The target was the PTS EIIB type-3 domain-containing protein from Marinithermofilum abyssi.

Target sequence: MERGNRFTAMDRPIRAAILCTMGTTSRCLAEKIQTAAGAHGIPLQISAASVAEFEEIAPELDVLLLEPQVRHHQKSFAKTAALYGLPLAVVEPRAFATMNGDRVLQQMLDLLKRDA

Starting minibinder: SIEAELERQLKKSDDAEARLARILEEVGDLLDKPGPPSEADRKEIREIIATLEKIKAFLQKNFDNFMPPVKPIIIVLIQIIESMLKDLRALLQ

Predicted complex (target, then binder):
Amino acid sequence: MERGNRFTAMDRPIRAAILCTMGTTSRCLAEKIQTAAGAHGIPLQISAASVAEFEEIAPELDVLLLEPQVRHHQKSFAKTAALYGLPLAVVEPRAFATMNGDRVLQQMLDLLKRDA
Amino acid sequence: SIEAELERQLKKSDDAEARLARILEEVGDLLDKPGPPSEADRKEIREIIATLEKIKAFLQKNFDNFMPPVKPIIIVLIQIIESMLKDLRALLQ
Repeated sequence: MERGNRFTAMDRPIRAAILCTMGTTSRCLAEKIQTAAGAHGIPLQISAASVAEFEEIAPELDVLLLEPQVRHHQKSFAKTAALYGLPLAVVEPRAFATMNGDRVLQQMLDLLKRDA
Repeated sequence: SIEAELERQLKKSDDAEARLARILEEVGDLLDKPGPPSEADRKEIREIIATLEKIKAFLQKNFDNFMPPVKPIIIVLIQIIESMLKDLRALLQ
């Protein structure tokens, strides 16, 4: 399998978003994940986006994360994400609470490995 | 020991998260239904609200008893509950 080549040998970055309702904490987390990716040499573009923006941005994404505060909408987002072949996971509440960019980066990479 | 108490409290937060995961599933199913909730659904929504309010009250009442590394996790769990309560209450309008 070519999973490592998808993460480290790609010419373009992995494109990701964290869906949120308010965005402030998720923007901070996105910055922490970006920093972690940089430290590991993983090309990544990640941002926080509102749930209202989801369908507009979905075609441009490789992976989607949900802040834990919107987890009760996970099934609805997953139905839409499936139309775009977009893997989706909820950020672990502990990782979110501690702004653990490394742990969330690992969640994201694990999700991308399963999809392959 | 401090390490043992930390692990015990992290386990308690994991257990609370697991209980919330089952409630989150039920709330998601109710929110996905088209149209206004039926009377049976309204009864279920009110019961879920009562349960969530009890869990939230417990977490808030006991907040000072959690060790500092655990407190941010408890805050996120409360925020998850508050988000569900907001959407459930709106559904009853």

All structures here were modelled, so every effect on binding is a prediction rather than a measurement.

## Mutant 1: D29E+Q79L

D29E+Q79L was made on the starting design, which served as the first template (the best design so far). In the binder, Asp29 of helix 1 had formed a salt bridge with target Lys75, and Gln79 of helix 3 had hydrogen-bonded to target Gln69. Versus the template, the mutant was predicted to be a much weaker binder. It could not be placed reliably on the target. Leucine cannot make the side-chain hydrogen bond, and the longer glutamate may have disturbed the salt bridge, but the two effects could not be separated.

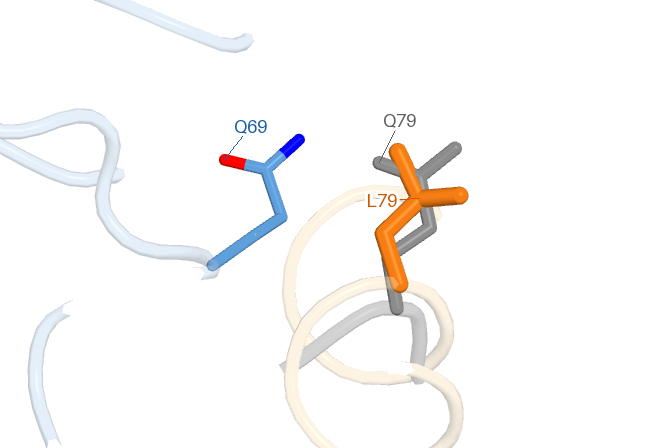
Q79L beside target Gln69, with the old side chain in gray, the new one in orange and target residues in blue. Dashes in these pictures mark polar contacts in a single prediction; a bond that most other predictions lack is treated as absent in the text.

## Mutant 2: Q79T

Q79T, on its own, replaced the binder glutamine that hydrogen-bonded to target Gln69. Predicted binding went down sharply. Thr79 still touched Gln69 but made no hydrogen bond, probably because its short, branched side chain lacked the reach. This suggested that the bond was important.

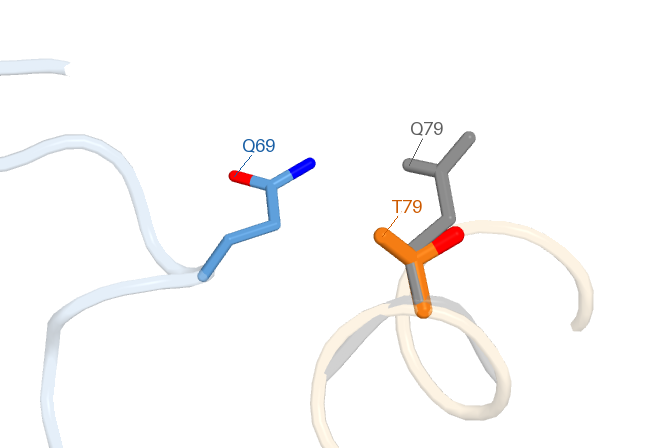
Q79T next to target Gln69.

## Mutant 3: L31Y

L31Y altered a helix 1 leucine that rested against target His72. The edit yielded a looser binder in the model. Tyr31 kept that contact, but binder Val27 lost touch with His72, and binder Glu25 lost its salt bridge to target Lys75. The bulkier ring may have nudged the helix out of position.

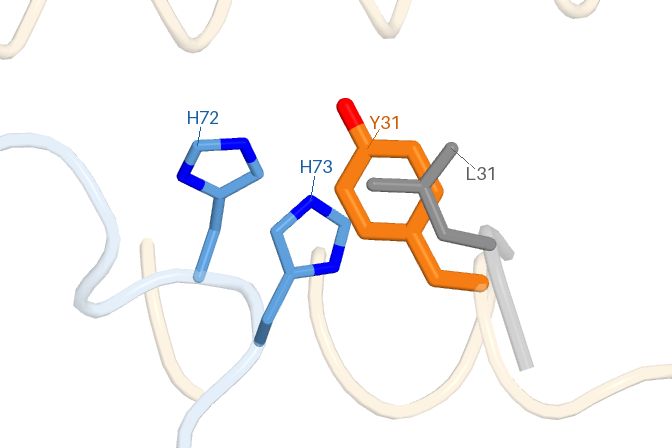
L31Y with target His72 and His73.

## Mutant 4: E17R+D29E

E17R+D29E changed two acidic residues of helix 1: Glu17, which lay against target Pro93, and Asp29, the partner of target Lys75. The pair was computed to be strongly destabilizing for binding, and no dependable binding arrangement emerged. Arg17 may have been repelled by nearby target Arg71. However, D29E had also appeared in mutant 1, and neither edit was tested alone.

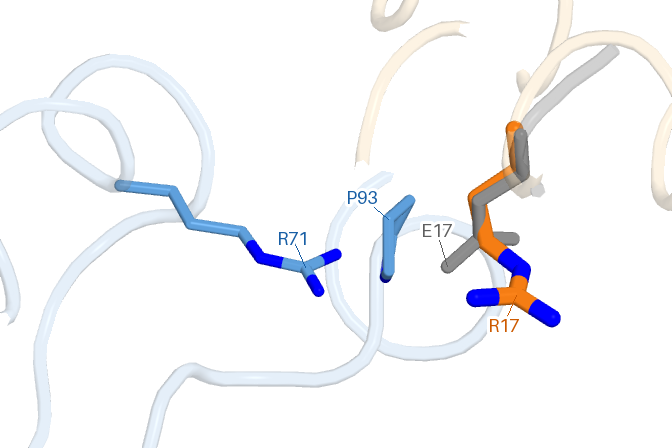
E17R near target Arg71 and Pro93, with the mutant laid onto the template's pose.

## Mutant 5: I80Y

I80Y replaced the helix 3 isoleucine that sat against target Pro68. Compared with the template, this was probably a far weaker binder. The model gave no trustworthy position for it on the target. A likely explanation was that tyrosine was too large for the space beside the target's Pro68 loop.

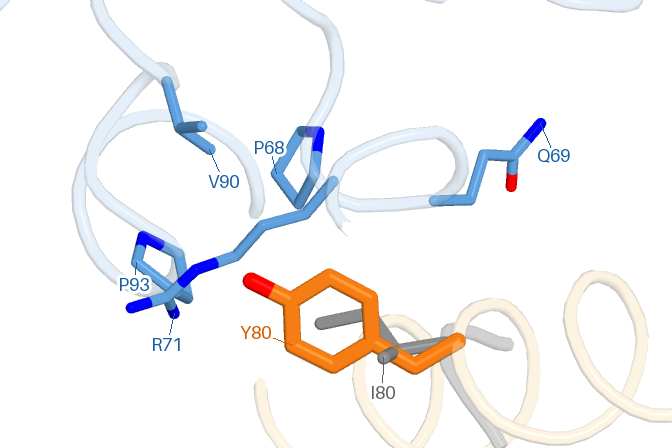
I80Y among target Pro68, Gln69, Arg71, Val90 and Pro93.

## Mutant 6: I73L

I73L swapped a helix 3 isoleucine, in contact with target Arg94 and Ala97, for its isomer. Predicted binding went up, and the mutant became the template. Leu73 met target Pro93, and binder Glu25 added a close contact with target Lys75. Leucine branches farther from the backbone, which may have helped it reach the proline ring, and it also tends to suit helices better.

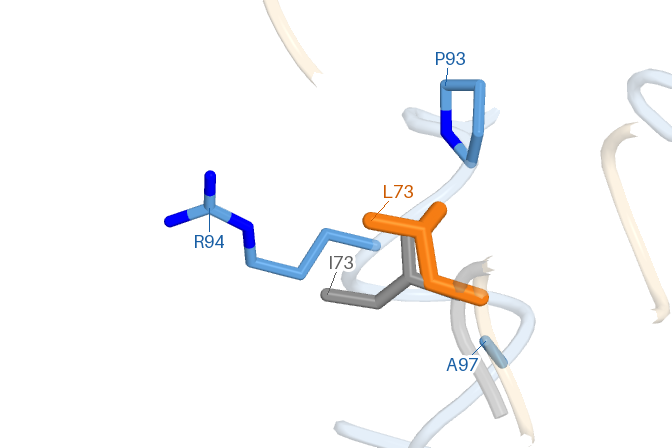
I73L facing target Pro93, Arg94 and Ala97.

## Mutant 7: E25D+L77F

E25D+L77F shortened binder Glu25, which lay along target Lys75 and formed a salt bridge with it, and enlarged binder Leu77, which had no consistent contact with the target. Together the edits gave a tighter predicted binder, and both joined I73L in the template. Asp25 only grazed Lys75, and Phe77 only brushed target Pro93. These faint contacts did not explain the gain, and neither edit could be credited individually.

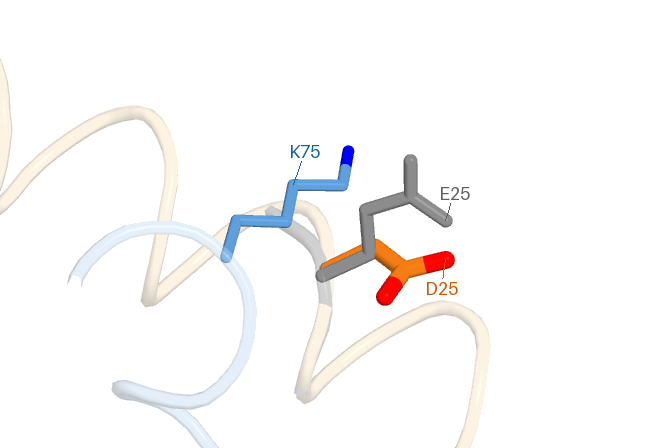
E25D beside target Lys75.

## Mutant 8: D25E+D32Y

D25E+D32Y replaced two helix 1 aspartates. Asp25 had been in marginal contact with target Lys75, and Asp32 with target Ser76. The combination was modelled as destabilizing for binding. Glu25 made no lasting contact, whereas Tyr32 spread across target Lys75, Ser76 and Lys79, and binder Leu31 regained target His72. The added contact evidently did not compensate for the change. Removing a negative charge near two lysines may have been costly, though the reversal at position 25 could also have been responsible.

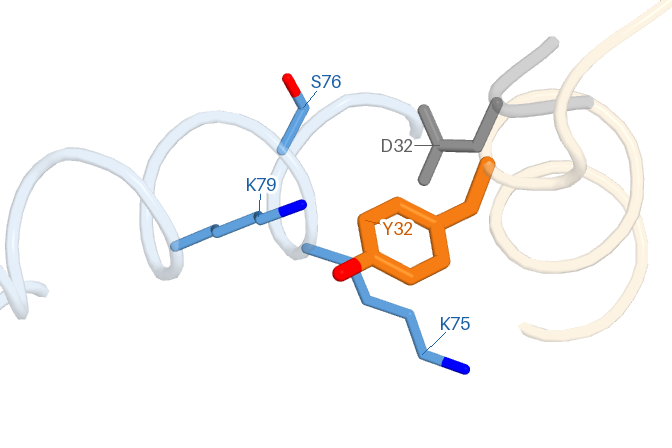
D32Y with target Lys75, Ser76 and Lys79.

## Mutant 9: I2N

I2N changed an isoleucine at the binder's N-terminal end, which did not engage the target. The mutant was expected to bind about as well as the template, and it was not kept. Asn2 also stayed clear of the target, which probably explained why the added polarity mattered little.

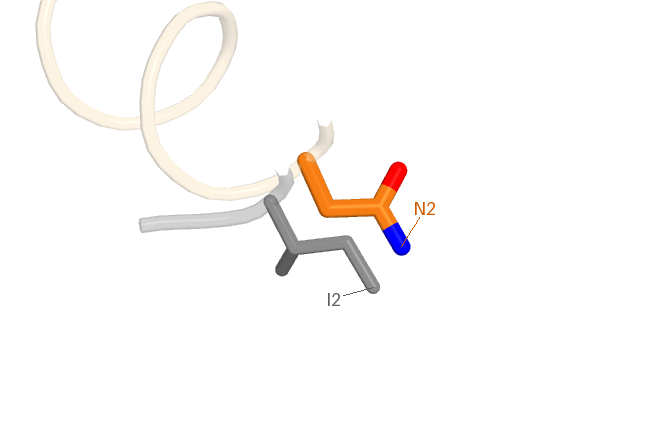
I2N, with no target residue close enough to be drawn.

## Mutant 10: E17A+L73I

E17A+L73I altered binder Glu17, which in this template formed a salt bridge with target Arg71 and touched Pro93, and binder Leu73, which covered target Pro93, Arg94 and Ala97. Computed binding fell. Ala17 no longer held any contact, and Ile73 retained only Arg94. The result agreed with the preference for leucine in mutant 6, although the lost salt bridge may have contributed too.

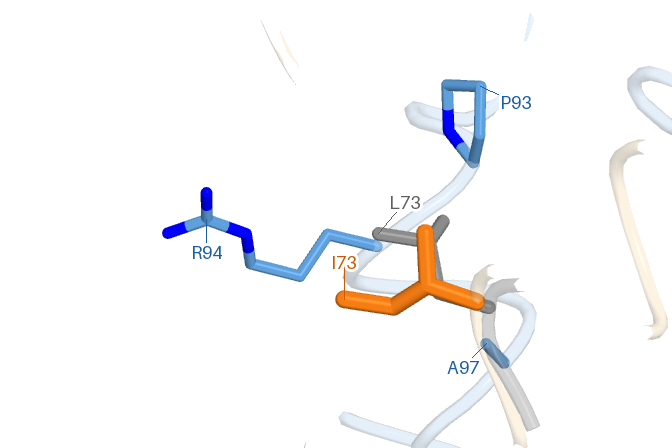
L73I opposite target Pro93, Arg94 and Ala97.

## Mutant 11: P72V+V76M

P72V+V76M changed two helix 3 residues. Pro72 had touched target Ala97, and Val76 had nestled among target Pro68, Pro93, Phe96 and Ala97. Applied to the template, the edits produced a much looser predicted binder. Both new residues kept the same partners. Binder Leu73 lost target Pro93, while binder Leu31 and Ile80 picked up target His72 and Gln69, respectively. These shifts did not clearly account for so large a drop. Methionine may have crowded the patch, or losing proline may have altered the backbone.

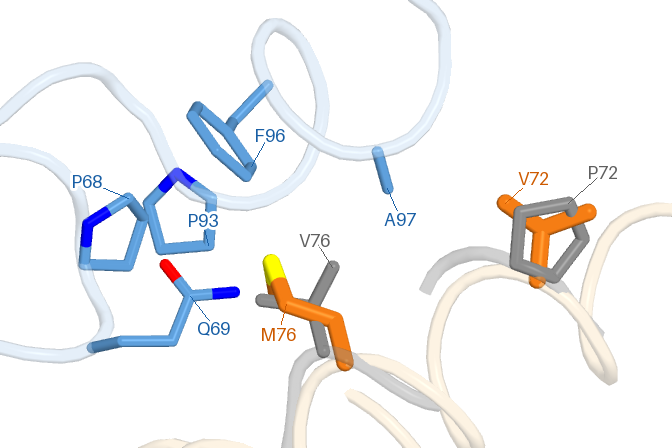
V76M+P72V with target Pro68, Gln69, Pro93, Phe96 and Ala97.

## Mutant 12: F77Y

F77Y added a hydroxyl to the helix 3 ring that skimmed target Pro93. The edit was predicted to be roughly neutral for binding, so the template retained Phe77. Tyr77 touched Pro93 just as lightly, suggesting that this peripheral position had room for either ring.

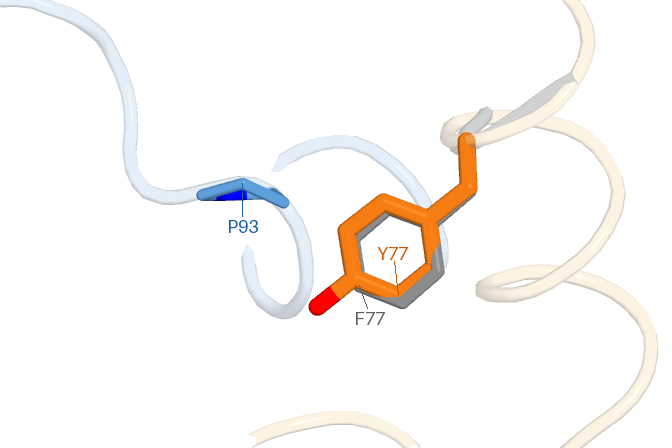
F77Y near target Pro93.

## Mutant 13: L24Q

L24Q put a polar side chain in place of the helix 1 leucine lying against target Arg71 and His72. Versus the template, the mutant was probably the stronger binder, and it became the new template. Gln24 kept both contacts and added a hydrogen bond to the backbone of target Pro68. Binder Ile80 gained contact with target Gln69 and binder Asp87 with target His72, while binder Val76 drew away from target Pro68 and Pro93. Glutamine likely helped by filling similar space while satisfying a backbone carbonyl that leucine could not.

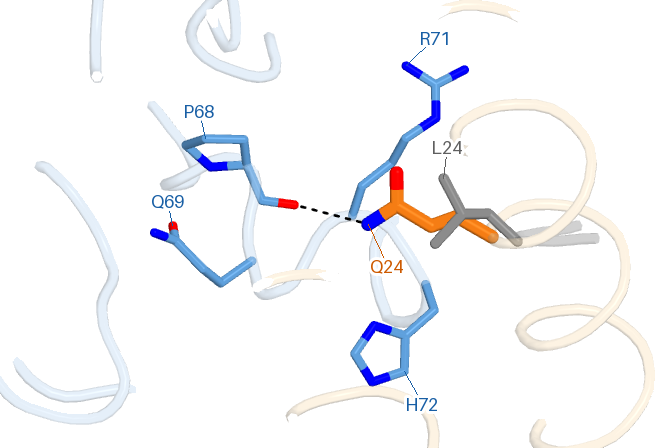
L24Q with target Pro68, Gln69, Arg71 and His72.

## Mutant 14: E17D+Q24W

E17D+Q24W shortened binder Glu17, which touched target Pro93, and replaced binder Gln24, which bonded to the target's Pro68 backbone and lay against Arg71 and His72. Modelled binding dropped steeply. Trp24 still met Arg71 and His72 but lacked the hydrogen bond. Asp17 formed a salt bridge with Arg71, while binder Asp25 lost the one it had made there. Binder Phe77 settled against Pro93, and binder Asp87 lost its close packing with His72. The bulky tryptophan and missing bond were plausible causes, though E17D could not be excluded.

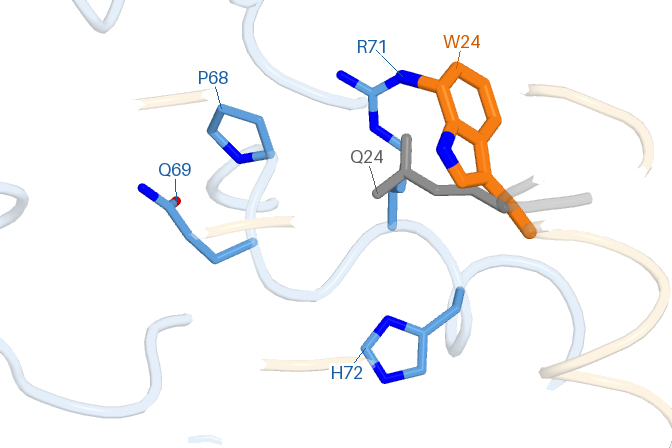
Q24W beside target Pro68, Gln69, Arg71 and His72.

## Mutant 15: D25S

D25S removed the charge from binder Asp25, the salt-bridge partner of target Arg71 in this template. The edit yielded a binder predicted to be about equivalent to the template, and it was not adopted. Ser25 made only a glancing contact with target Lys75. The salt bridge therefore seemed dispensable, perhaps because water competed for both charges.

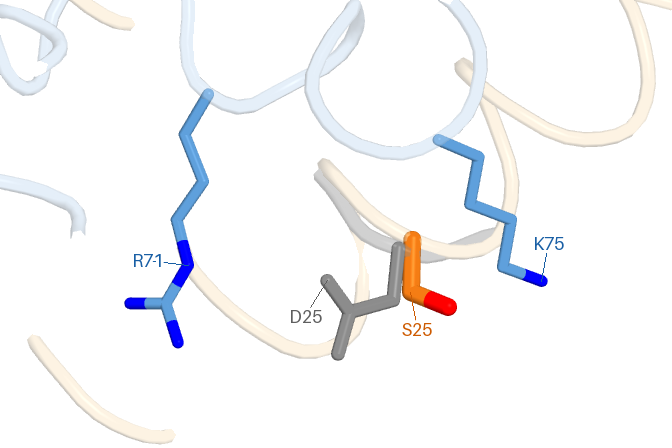
D25S with target Arg71 and Lys75.

## Mutant 16: I80N

I80N replaced the binder isoleucine nestled against target Pro68 and Gln69. The computed effect on binding was destabilizing. Asn80 stayed against Gln69 and hydrogen-bonded to its backbone and to target His72, but left Pro68, which binder Val76 now touched. Binder Gln24 lost its backbone hydrogen bond, and binder Ser83 and Asp87 lost their snug fit against Gln69 and His72, respectively. The new bonds apparently did not offset these losses. Together with I80Y, this suggested that the site preferred a nonpolar side chain of moderate size.

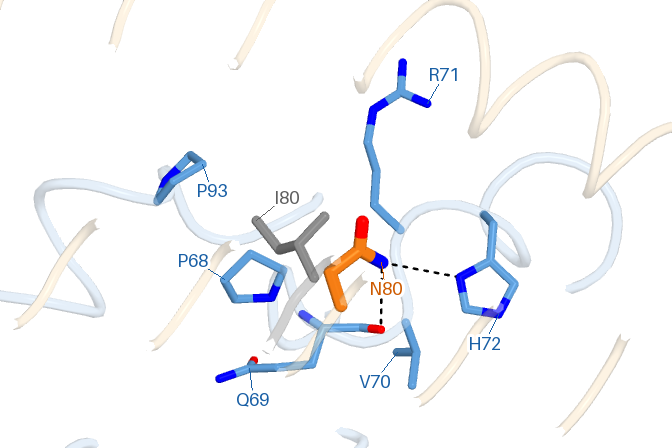
I80N among target Pro68, Gln69, Val70, Arg71, His72 and Pro93.

## Final design and target preferences

The best design overall was mutant 13, carrying L24Q+E25D+I73L+L77F. It was predicted to bind far better than the starting design, and its interface was modelled with confidence.

Final sequence: SIEAELERQLKKSDDAEARLARIQDEVGDLLDKPGPPSEADRKEIREIIATLEKIKAFLQKNFDNFMPPVKPLIIVFIQIIESMLKDLRALLQ

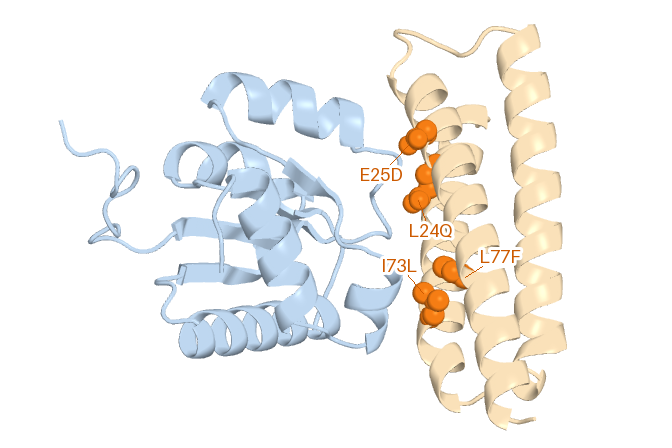
The final complex, with the target in pale blue, the binder in pale orange and side chains that differ from the start as orange spheres.

Along the target loop from Pro68 to His73, the predictions favored well-placed hydrogen bonds beside compact nonpolar contacts. Binder Gln24 bonded to the Pro68 backbone, Gln79 bonded to Gln69, and Ile80 rested between those two target residues. Binder Ser83 bonded to the Gln69 backbone, Asp87 bonded to His72 and His73, and Val27 and Met84 flanked His72, though these four positions were never varied.

On the target patch of Pro93, Arg94, Phe96 and Ala97, the predictions favored leucine over isoleucine at binder position 73. Binder Pro72 and Val76 also fared better than valine and methionine introduced together. Position 77 accepted phenylalanine or tyrosine.

Acidic binder residues faced the target's positive charges, with Asp14 pairing with Arg94, Asp29 with Lys75 and Asp25 with Arg71, although serine served about as well at position 25. Every mutant that changed binder Glu17 or Asp29 did worse in the models, but always with a second edit present.

The predictions argued against tyrosine at binder positions 31 and 80, asparagine at 80 and loss of the hydrogen bond at 79. With less certainty, they also disfavored tryptophan at 24 and tyrosine at 32. Extra contacts or hydrogen bonds did not by themselves improve predicted binding, particularly when they displaced existing ones.